Antibody substitutions at the surface of a TRAM domain-containing protein

The surface that the binder covered was a strongly acidic patch on a TRAM domain-containing protein, made of several loops, a helical stretch and a few strand residues. The binder was an antibody Fv, with a heavy and a light chain.

Target sequence: MTDRSGTYTVVEPCNDHGTTTLREHPRNSTVHVVEYGDSEVESALSDLDAGTVVRVELEREGRRGNAWRAETAQPVSADPA

Starting antibody: VH: QVQLVQSGAEVKKPGSSVKVSCKASGGSIRNEAISWVRQAPGQGLEWMGWILPKSGTTNYAQKFQGRVIITADESSNTAYMELNSLKSEDTAVYYCAKNIRYGRYYDGEILLNRIDIWGQGTMVTVSS VL: DIVLTQTPLSLPVSLGDQASISCRSSQSLLDDDGNNYLHWYLQKPGQSPKLLIYKGSRRASGVPDRFSGSGSGTDFTLKISRVEAEDLGVYFCSQTLSSNQITFGAGTKLELK

Backbone model:
């Protein structure tokens, strides 16, 4: 069961410490992804540039606040005009 | 999906070195976390170390410290494990494998989570 | 090092049986984040290991419902509700509580009677 699903902008892609920082549309709130459903999801969030728009499905991770697990991640293809 | 393909089997003499390659396809090795794990015939699994190719950061199991060198080459999309001063007990299948990282939000430590993707293995036989 | 002790080392079964495999850790694998850093792998004959369960109880992508993990702290169990032929092989538990001390249990061979 997904806690949040929607469109996010990458603020910081998955770093060496395993954390991806996303900004939620349209609320403009920040979430931290600290766990990944599989390697495909982790690699997708690692390979994106800051500013990229992604669609993700998130679950709350553990008991620490504002930490999330990404179950899916799909970049939204947005060609420059 | 990243796939890991390793170099072929090798037969080595005691005292020599071996360097096993692990080529990634379907994605860049740069942003991955790569472990090396070995398995002696009929035995269990033994973790040797990992590398984060982006930063070049490595960690080695204490047992292998001083004998193992793990490297990565982004231009060839390949990780390498070199084991020196080989002994007969080093006869094993050597695996490269991709870990998923875990971001401990309040810790500064790099945590490698479970291994999700394994290479096919490389048999290294050490005999005189 | 954190030592993982698996029991039994060999588990003979008939197809359709329920199977249960234990992994006991020399130290608690439960972290302050509420997660257990204990994972389960299956290695079928002639193949590389494959991930089944992570963080104690979470099934990896594509793993059938008949596999379940339970336990916390130092005692963990992997159960197979109905063993199928494709489930035969060696099961390993592994811990990743420390980034420089990943360890594995010795394995449990699931084999036909």
């Amino acid at each position: 069961m997904t806690d949040r699903s929607g469109t996010y902008t990458v603020v910081e892609p998955c770093n060496d410490h395993g954390t991806t920082t996303l900004r939620e549309h349209p609320r403009n709130s920040t979430v931290h992804v600290v766990e990944y459903g599989d390697s495909e999801v982790e690699s997708a969030l690692s390979d994106l540039d800051a500013g990229t728009v992604v669609r993700v499905e998130l679950e709350r991770e553990g008991r620490r606040g504002n930490a999330w697990r990404a179950e899916t991640a799909q970049p939204v293809s947005a060609d420059p005009a | 999906q990243v796939q890991l393909v390793q170099s072929g089997a090798e037969v080595k003499k005691p005292g020599s070195s071996v360097k096993v390659s692990c080529k990634a396809s379907g994605g860049s090795i740069r942003n991955e976390a790569i472990s090396w794990v070995r398995q002696a015939p009929g035995q269990g699994l033994e973790w040797m170390g990992w590398i984060l190719p982006k930063s070049g950061t490595t960690n080695y199991a204490q047992k292998f410290q001083g004998r193992v060198i793990i490297t990565a080459d982004e231009s060839s999309n390949t990780a390498y494990m070199e084991l020196n001063s080989l002994k007969s007990e080093d006869t094993a299948v050597y695996y490269c494998a991709k870990n998923i990282r875990y971001g401990r939000y309040y810790d500064g430590e790099i945590l490698l989570n479970r291994i999700d993707i394994w290479g096919q293995g490389t048999m290294v036989t050490v005999s005189s | 090092d954190i030592v993982l002790t698996q029991t039994p080392l060999s588990l003979p079964v008939s197809l359709g049986d329920q199977a249960s495999i234990s992994c006991r850790s020399s130290q608690s694998l439960l972290d302050d984040d509420g997660n257990n850093y204990l994972h389960w792998y299956l290695q079928k004959p002639g193949q590389s290991p494959k991930l089944l369960i992570y963080k104690g109880s979470r099934r990896a992508s594509g793993v059938p419902d008949r596999f379940s993990g339970s336990g916390s702290g130092t005692d963990f169990t992997l159960k197979i509700s109905r063993v199928e032929a494709e489930d035969l092989g060696v099961y390993f538990c592994s811990q990743t509580l420390s980034s420089n001390q990943i360890t594995f249990g010795a394995g449990t061979k699931l084999e036909l009677k």

All structures and outcomes here were computed, and no experiment backed them. Numbering ran sequentially along each chain, without an antibody numbering scheme. Antibody residues are called heavy or light, and all others belong to the target.

At the start, heavy CDR-H3 lay across the middle of the patch, CDR-H1 met the helix, CDR-H2 reached Asp16, and the light chain faced Glu35 and Glu61. Each step made a pair of substitutions in the current lead, initially this starting antibody, and was judged against it.

Step 1 made heavy Asp116Arg and Ile117Leu, and predicted affinity was far lower. Both CDR-H3 residues had rested against Ser39, with the aspartate hydrogen bonding to its side chain and backbone. The variant could not be placed reliably. Arginine cannot accept hydrogen bonds as aspartate does, which may have mattered.

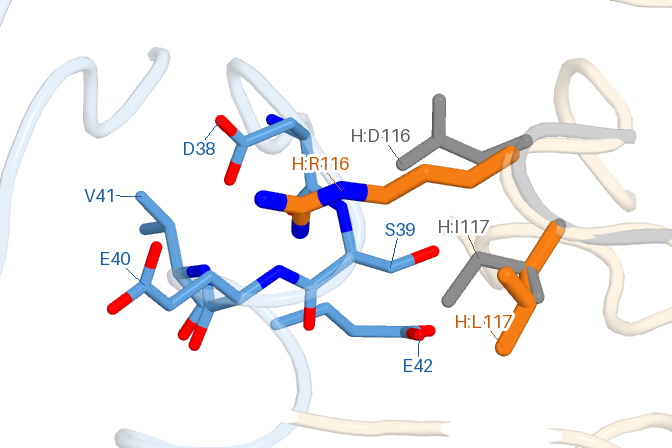
Heavy Asp116Arg and Ile117Leu laid onto the earlier pose near Asp38, Ser39 and Glu42, with old side chains gray, new ones orange and target residues blue. Here and below, any dashes link polar atoms that lie close in one sampled model; some don't hold up in repeat predictions, and the text doesn't count them.

Step 2, heavy Asn31Glu with Gly103Pro, also gave far lower predicted affinity. Asn31 in CDR-H1 had hydrogen bonded to Asp47, and Gly103 in CDR-H3 had paired its backbone with that of Val34. No dependable pose emerged. Glutamate might repel Asp47, while proline lacks a backbone NH and restricts the loop.

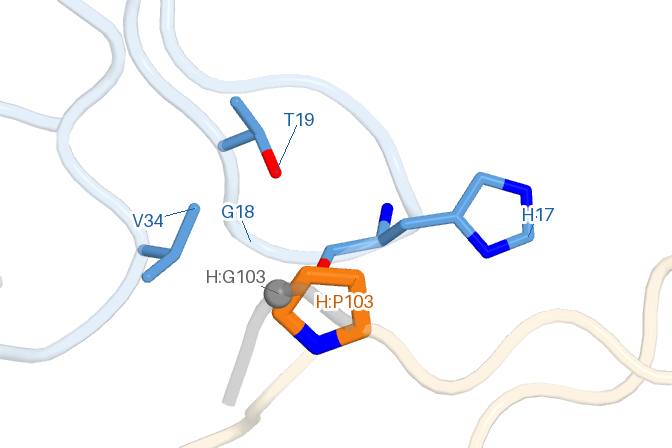
Heavy Gly103Pro with His17, Gly18, Thr19 and Val34.

With heavy Arg101Gly and Ile117Ser in step 3, predicted affinity fell steeply. Arg101 in CDR-H3 had bridged loop and helix, forming salt bridges with Asp16 and Glu42 and hydrogen bonds to Ser46 and the Asn15 backbone. Glycine offers no such reach, and serine gives Ser39 less surface than isoleucine did. The binding mode became uncertain.

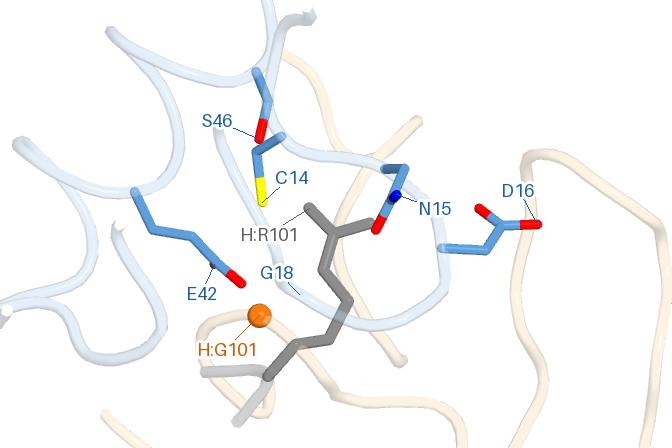
Heavy Arg101Gly laid onto the earlier pose near Asn15, Asp16, Glu42 and Ser46.

Step 4 combined heavy Lys54Arg with light Asn35Tyr, and predicted affinity was higher. In CDR-H2, the arginine settled against Asp16, which lysine had only grazed. In CDR-L1, asparagine had hydrogen bonded to Glu61, whereas tyrosine lay over Glu61 and Gly62 and bonded to the Gly62 backbone. The added coverage apparently outweighed a lost backbone bond between light Asp33 and Arg63. This became the current lead.

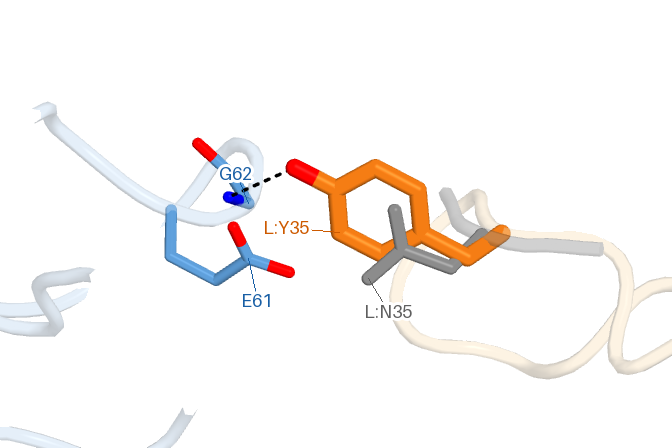
Light Asn35Tyr with Glu61 and Gly62.

Heavy Gly103Val and Asp116Tyr, in step 5, left predicted affinity much lower. The old residues had hydrogen bonded to Val34 and Ser39 respectively, and the new pair yielded no trustworthy pose. Valine may have restricted the loop, or tyrosine may have crowded Ser39.

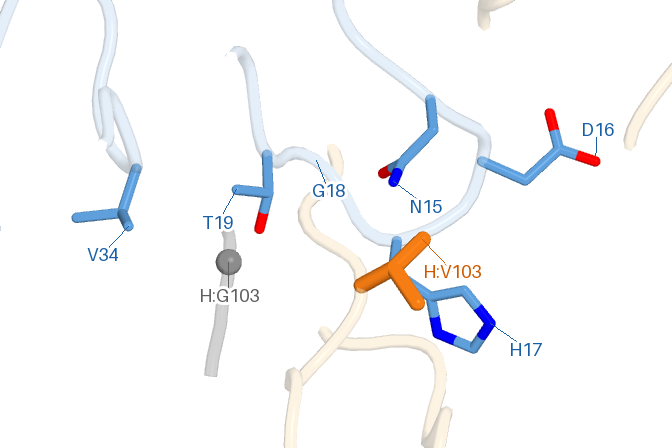
Heavy Gly103Val laid onto the earlier pose near His17, Gly18 and Val34.

In step 6, heavy Arg101Lys and light Arg58Ser lowered predicted affinity sharply, leaving the pose unresolved. Lysine keeps the charge but lacks the broad guanidinium group that had linked Asp16, Glu42 and Ser46. However, light Arg58 in CDR-L2 had formed salt bridges with Glu35 and Glu61, so its removal could equally have been responsible.

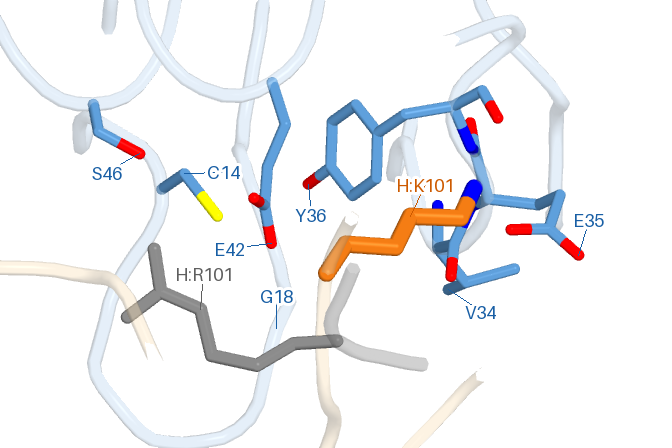
Heavy Arg101Lys laid onto the earlier pose near Gly18, Glu42 and Ser46.

Step 7 tried light Tyr54His and Arg58Ile, and predicted affinity was far lower. Tyr54, a framework residue, had only brushed Glu35 through Gly37 and Arg69. With no credible pose to inspect, the likelier cause was isoleucine's inability to pair with Glu35 and Glu61.

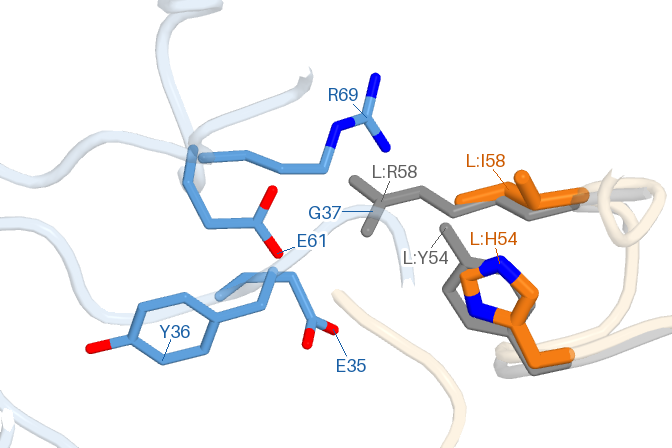
Light Arg58Ile and Tyr54His laid onto the earlier pose near Glu35, Glu61 and Arg69.

For heavy Asn99Val and Tyr102Trp, step 8, predicted affinity was lower. Both sat in CDR-H3, where position 99 remained marginal to Glu42. Tyr102 had nestled against Val34 and Glu35, but tryptophan merely skimmed His17 and Val34, suggesting that the larger ring fitted poorly. Heavy Lys98 also lost its hydrogen bond to Ser39.

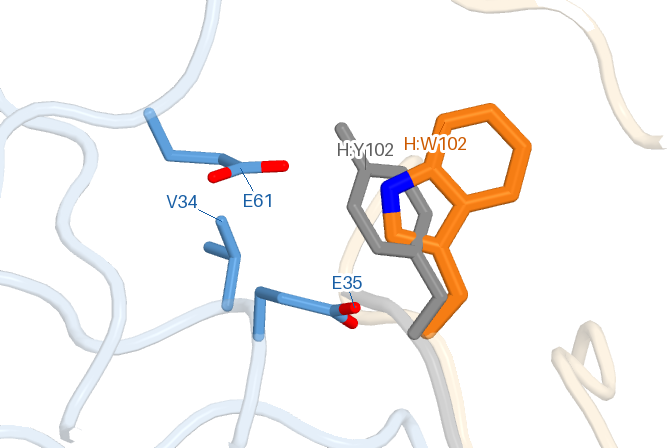
Heavy Tyr102Trp with Val34, Glu35 and Glu61.

Step 9 brought heavy Glu32Gln and Asn113Ser, and with them higher predicted affinity. In CDR-H1, glutamine kept the hydrogen bond to Ser43 while removing a negative charge beside Glu42. Serine in CDR-H3 gave up asparagine's bond to Glu35, and heavy Tyr105 gained contact with Arg64. Relief of repulsion was a plausible explanation, though neither substitution was tried alone. Both were carried forward.

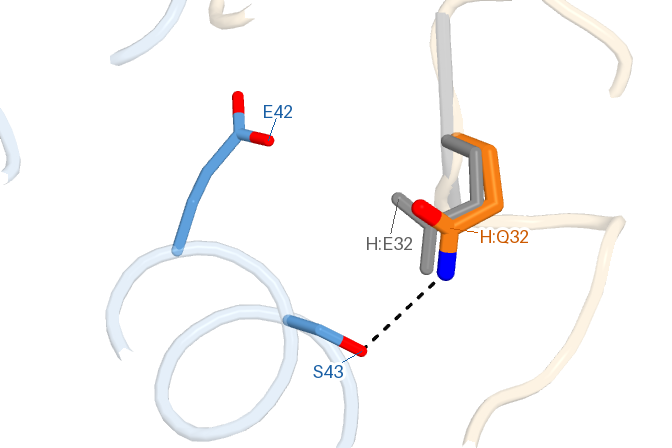
Heavy Glu32Gln with Glu42 and Ser43.

Heavy Tyr102Trp with Tyr106Leu, in step 10, gave lower predicted affinity. Tyr102 had touched Val34, Glu35 and Glu61, and tryptophan retained only Glu35, again suggesting a poor fit. Further along CDR-H3, leucine could not replace the hydrogen bond from Tyr106 to Arg64.

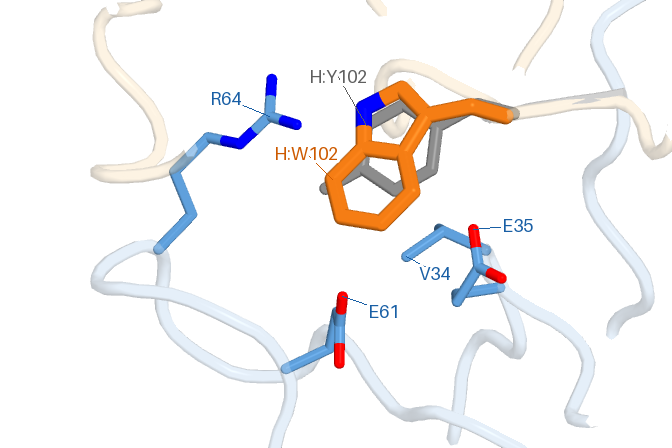
Heavy Tyr102Trp with Val34, Glu35, Glu61 and Arg64.

Step 11 paired heavy Gly26Ser with Tyr102Phe, and predicted affinity was again lower. Position 26 in CDR-H1 made no lasting contact either way, and phenylalanine kept tyrosine's neighbours. The local contacts did not explain the decline, although heavy Arg101 lost its salt bridge to Asp16 and light Tyr35 a hydrogen bond to Glu61.

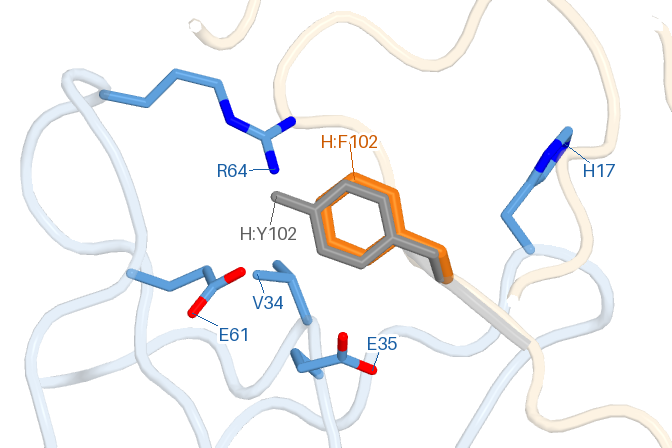
Heavy Tyr102Phe with Val34, Glu35 and Glu61.

When step 12 joined heavy Tyr102Phe to light Gly34Phe, predicted affinity was about unchanged. The heavy ring again kept its contacts. The new CDR-L1 ring lay against Gly62 and Arg63, where glycine had scarcely reached Arg63. That gain may have offset losses elsewhere, including the bonds from heavy Ser55 and Arg101 to the Asp16 side chain. The current lead stayed.

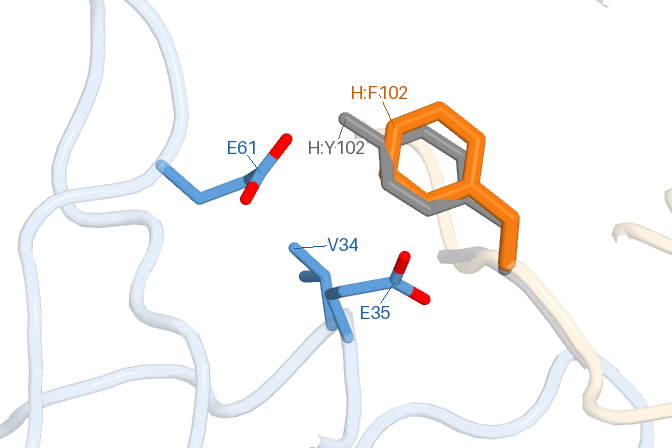
Heavy Tyr102Phe beside Val34, Glu35 and Glu61.

Step 13, heavy Arg101Gln with light Tyr35Phe, produced far lower predicted affinity. Glutamine could not supply arginine's salt bridges to Asp16 and Glu42, and phenylalanine lacked the hydroxyl available for bonding to Glu61 and Gly62. The model found no convincing placement.

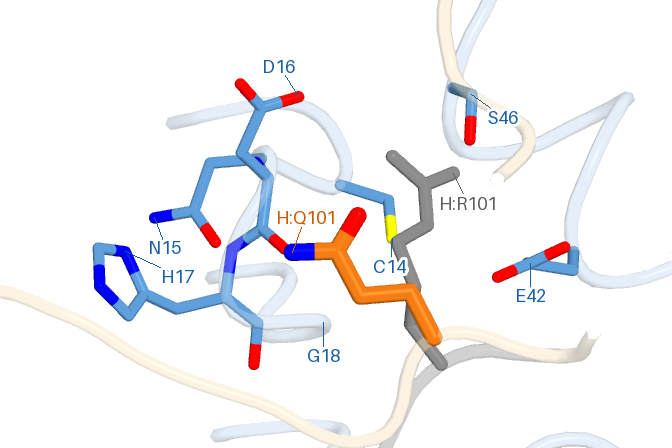
Heavy Arg101Gln laid onto the earlier pose near Asn15, Asp16 and Glu42.

After heavy Asp107Thr and light Tyr35Leu in step 14, predicted affinity held about level. Position 107 in CDR-H3 stayed clear of the target. Leucine still covered Glu61 and Gly62 without tyrosine's hydrogen bonds, while heavy Ser113 and light Asp33 gained bonds to Glu35 and Arg63. This suggested that the hydroxyl was dispensable, pointing to Arg101 as the larger loss in step 13. Neither substitution was kept.

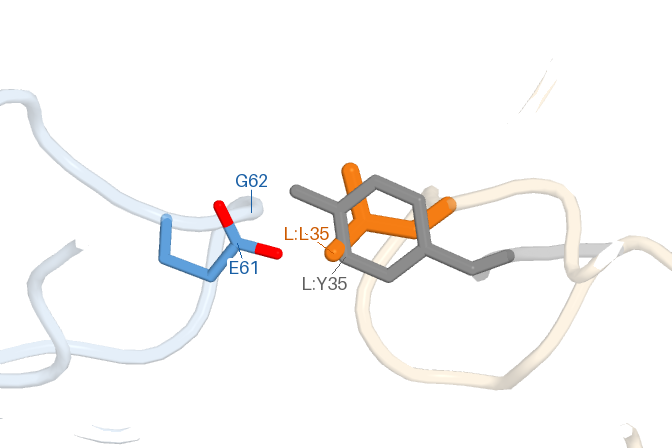
Light Tyr35Leu with Glu61 and Gly62.

Step 15 made heavy Asn31Gly and light Arg58Gly, and predicted affinity dropped a long way. Heavy Gly31 kept a backbone bond to Ser46 but lost asparagine's bond to Asp47. Light Gly58 lost the salt bridges to Glu35 and Glu61, and light Asp33 now sat near the like-charged Glu61. The grip seemed to have loosened on both sides of the patch.

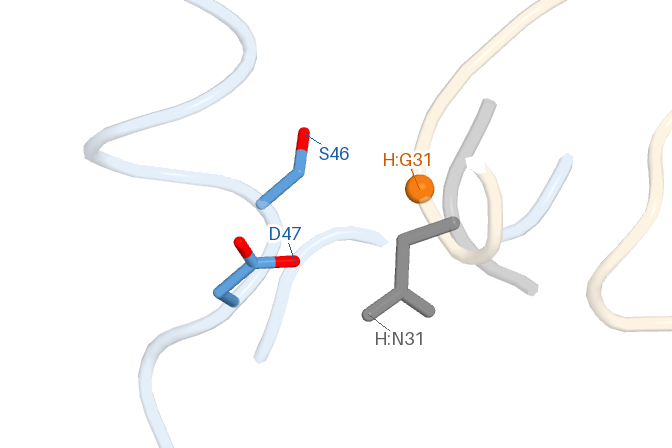
Heavy Asn31Gly with Ser46 and Asp47.

With heavy Ser28Arg and Gly108Asp in step 16, predicted affinity was higher. In CDR-H1, arginine preserved serine's backbone bond to Asp47 and also lay against that residue, though without a salt bridge. In CDR-H3, aspartate kept glycine's backbone bond to His17. Heavy Val2 gained contact with Glu40, while heavy Gln32 lost its bond to Ser43. Broader coverage of the helix may have helped, and this became the current lead.

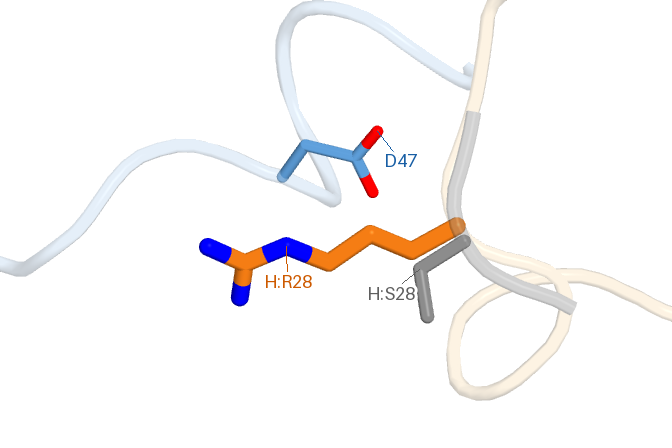
Heavy Ser28Arg with Asp47.

Heavy Leu52Val and light Arg58His, in step 17, resulted in lower predicted affinity. The shorter valine in CDR-H2 no longer reached Asp16, and the shorter, mostly neutral histidine let go of Glu35 and Glu61. Heavy Arg54 took over the Asp16 salt bridge from heavy Arg101, apparently without making up the loss.

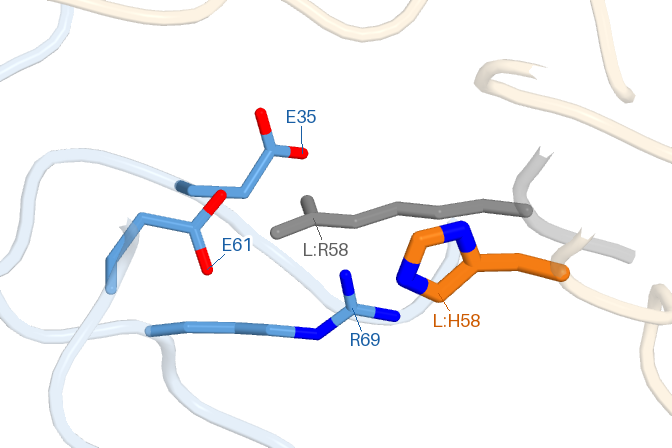
Light Arg58His with Glu35, Glu61 and Arg69.

Step 18 introduced heavy Ile100Pro and Arg101Phe, and predicted affinity was far lower. Ile100 had rested on Tyr36, Asp38 and Ser39, next to arginine's network around Asp16 and Glu42. No reliable pose remained. Proline may have bent CDR-H3, and phenylalanine offered those acids no charged partner.

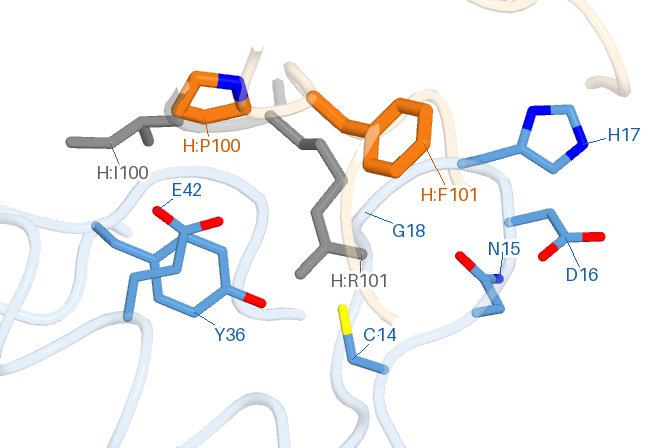
Heavy Arg101Phe and Ile100Pro laid onto the earlier pose near Asp16, Tyr36 and Glu42.

The best design overall came from step 16, carrying heavy Ser28Arg, Glu32Gln, Lys54Arg, Gly108Asp and Asn113Ser, and light Asn35Tyr. Its predicted affinity was far higher than at the start, and its interface was modelled with confidence.

Final antibody: VH: QVQLVQSGAEVKKPGSSVKVSCKASGGRIRNQAISWVRQAPGQGLEWMGWILPRSGTTNYAQKFQGRVIITADESSNTAYMELNSLKSEDTAVYYCAKNIRYGRYYDDEILLSRIDIWGQGTMVTVSS VL: DIVLTQTPLSLPVSLGDQASISCRSSQSLLDDDGYNYLHWYLQKPGQSPKLLIYKGSRRASGVPDRFSGSGSGTDFTLKISRVEAEDLGVYFCSQTLSSNQITFGAGTKLELK

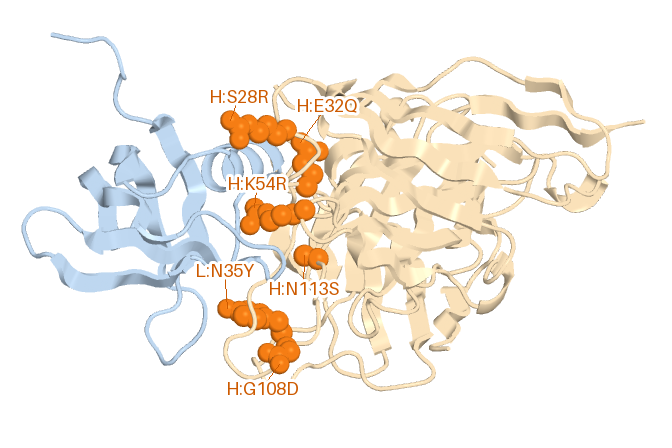
The final complex, with the target pale blue, the antibody pale orange and side chains that differ from the start as orange spheres.

The predictions favored long, positive side chains facing the target's acids, above all heavy Arg101 between Asp16 and Glu42 and light Arg58 at Glu35 and Glu61. Every variant replacing either fared worse, although each carried another substitution too. Heavy Lys98, heavy Arg114 and light Lys55 supplied further salt bridges but were never varied.

Around these, the predictions favored heavy Asp116 as a hydrogen bond partner for Ser39, heavy Gly103 against the Val34 backbone, and heavy Asn31 and Arg28 at Asp47. Close packing came from heavy Leu52, Ile100 and Ile117, a ring of tyrosine's size at heavy 102, and tyrosine or leucine at light 35. They argued against proline at heavy 100 or 103, tryptophan at heavy 102, and glutamate at heavy 31 or 32 facing the acidic helix. Negative charge was tolerated at heavy 108, where the contact ran through the backbone to His17.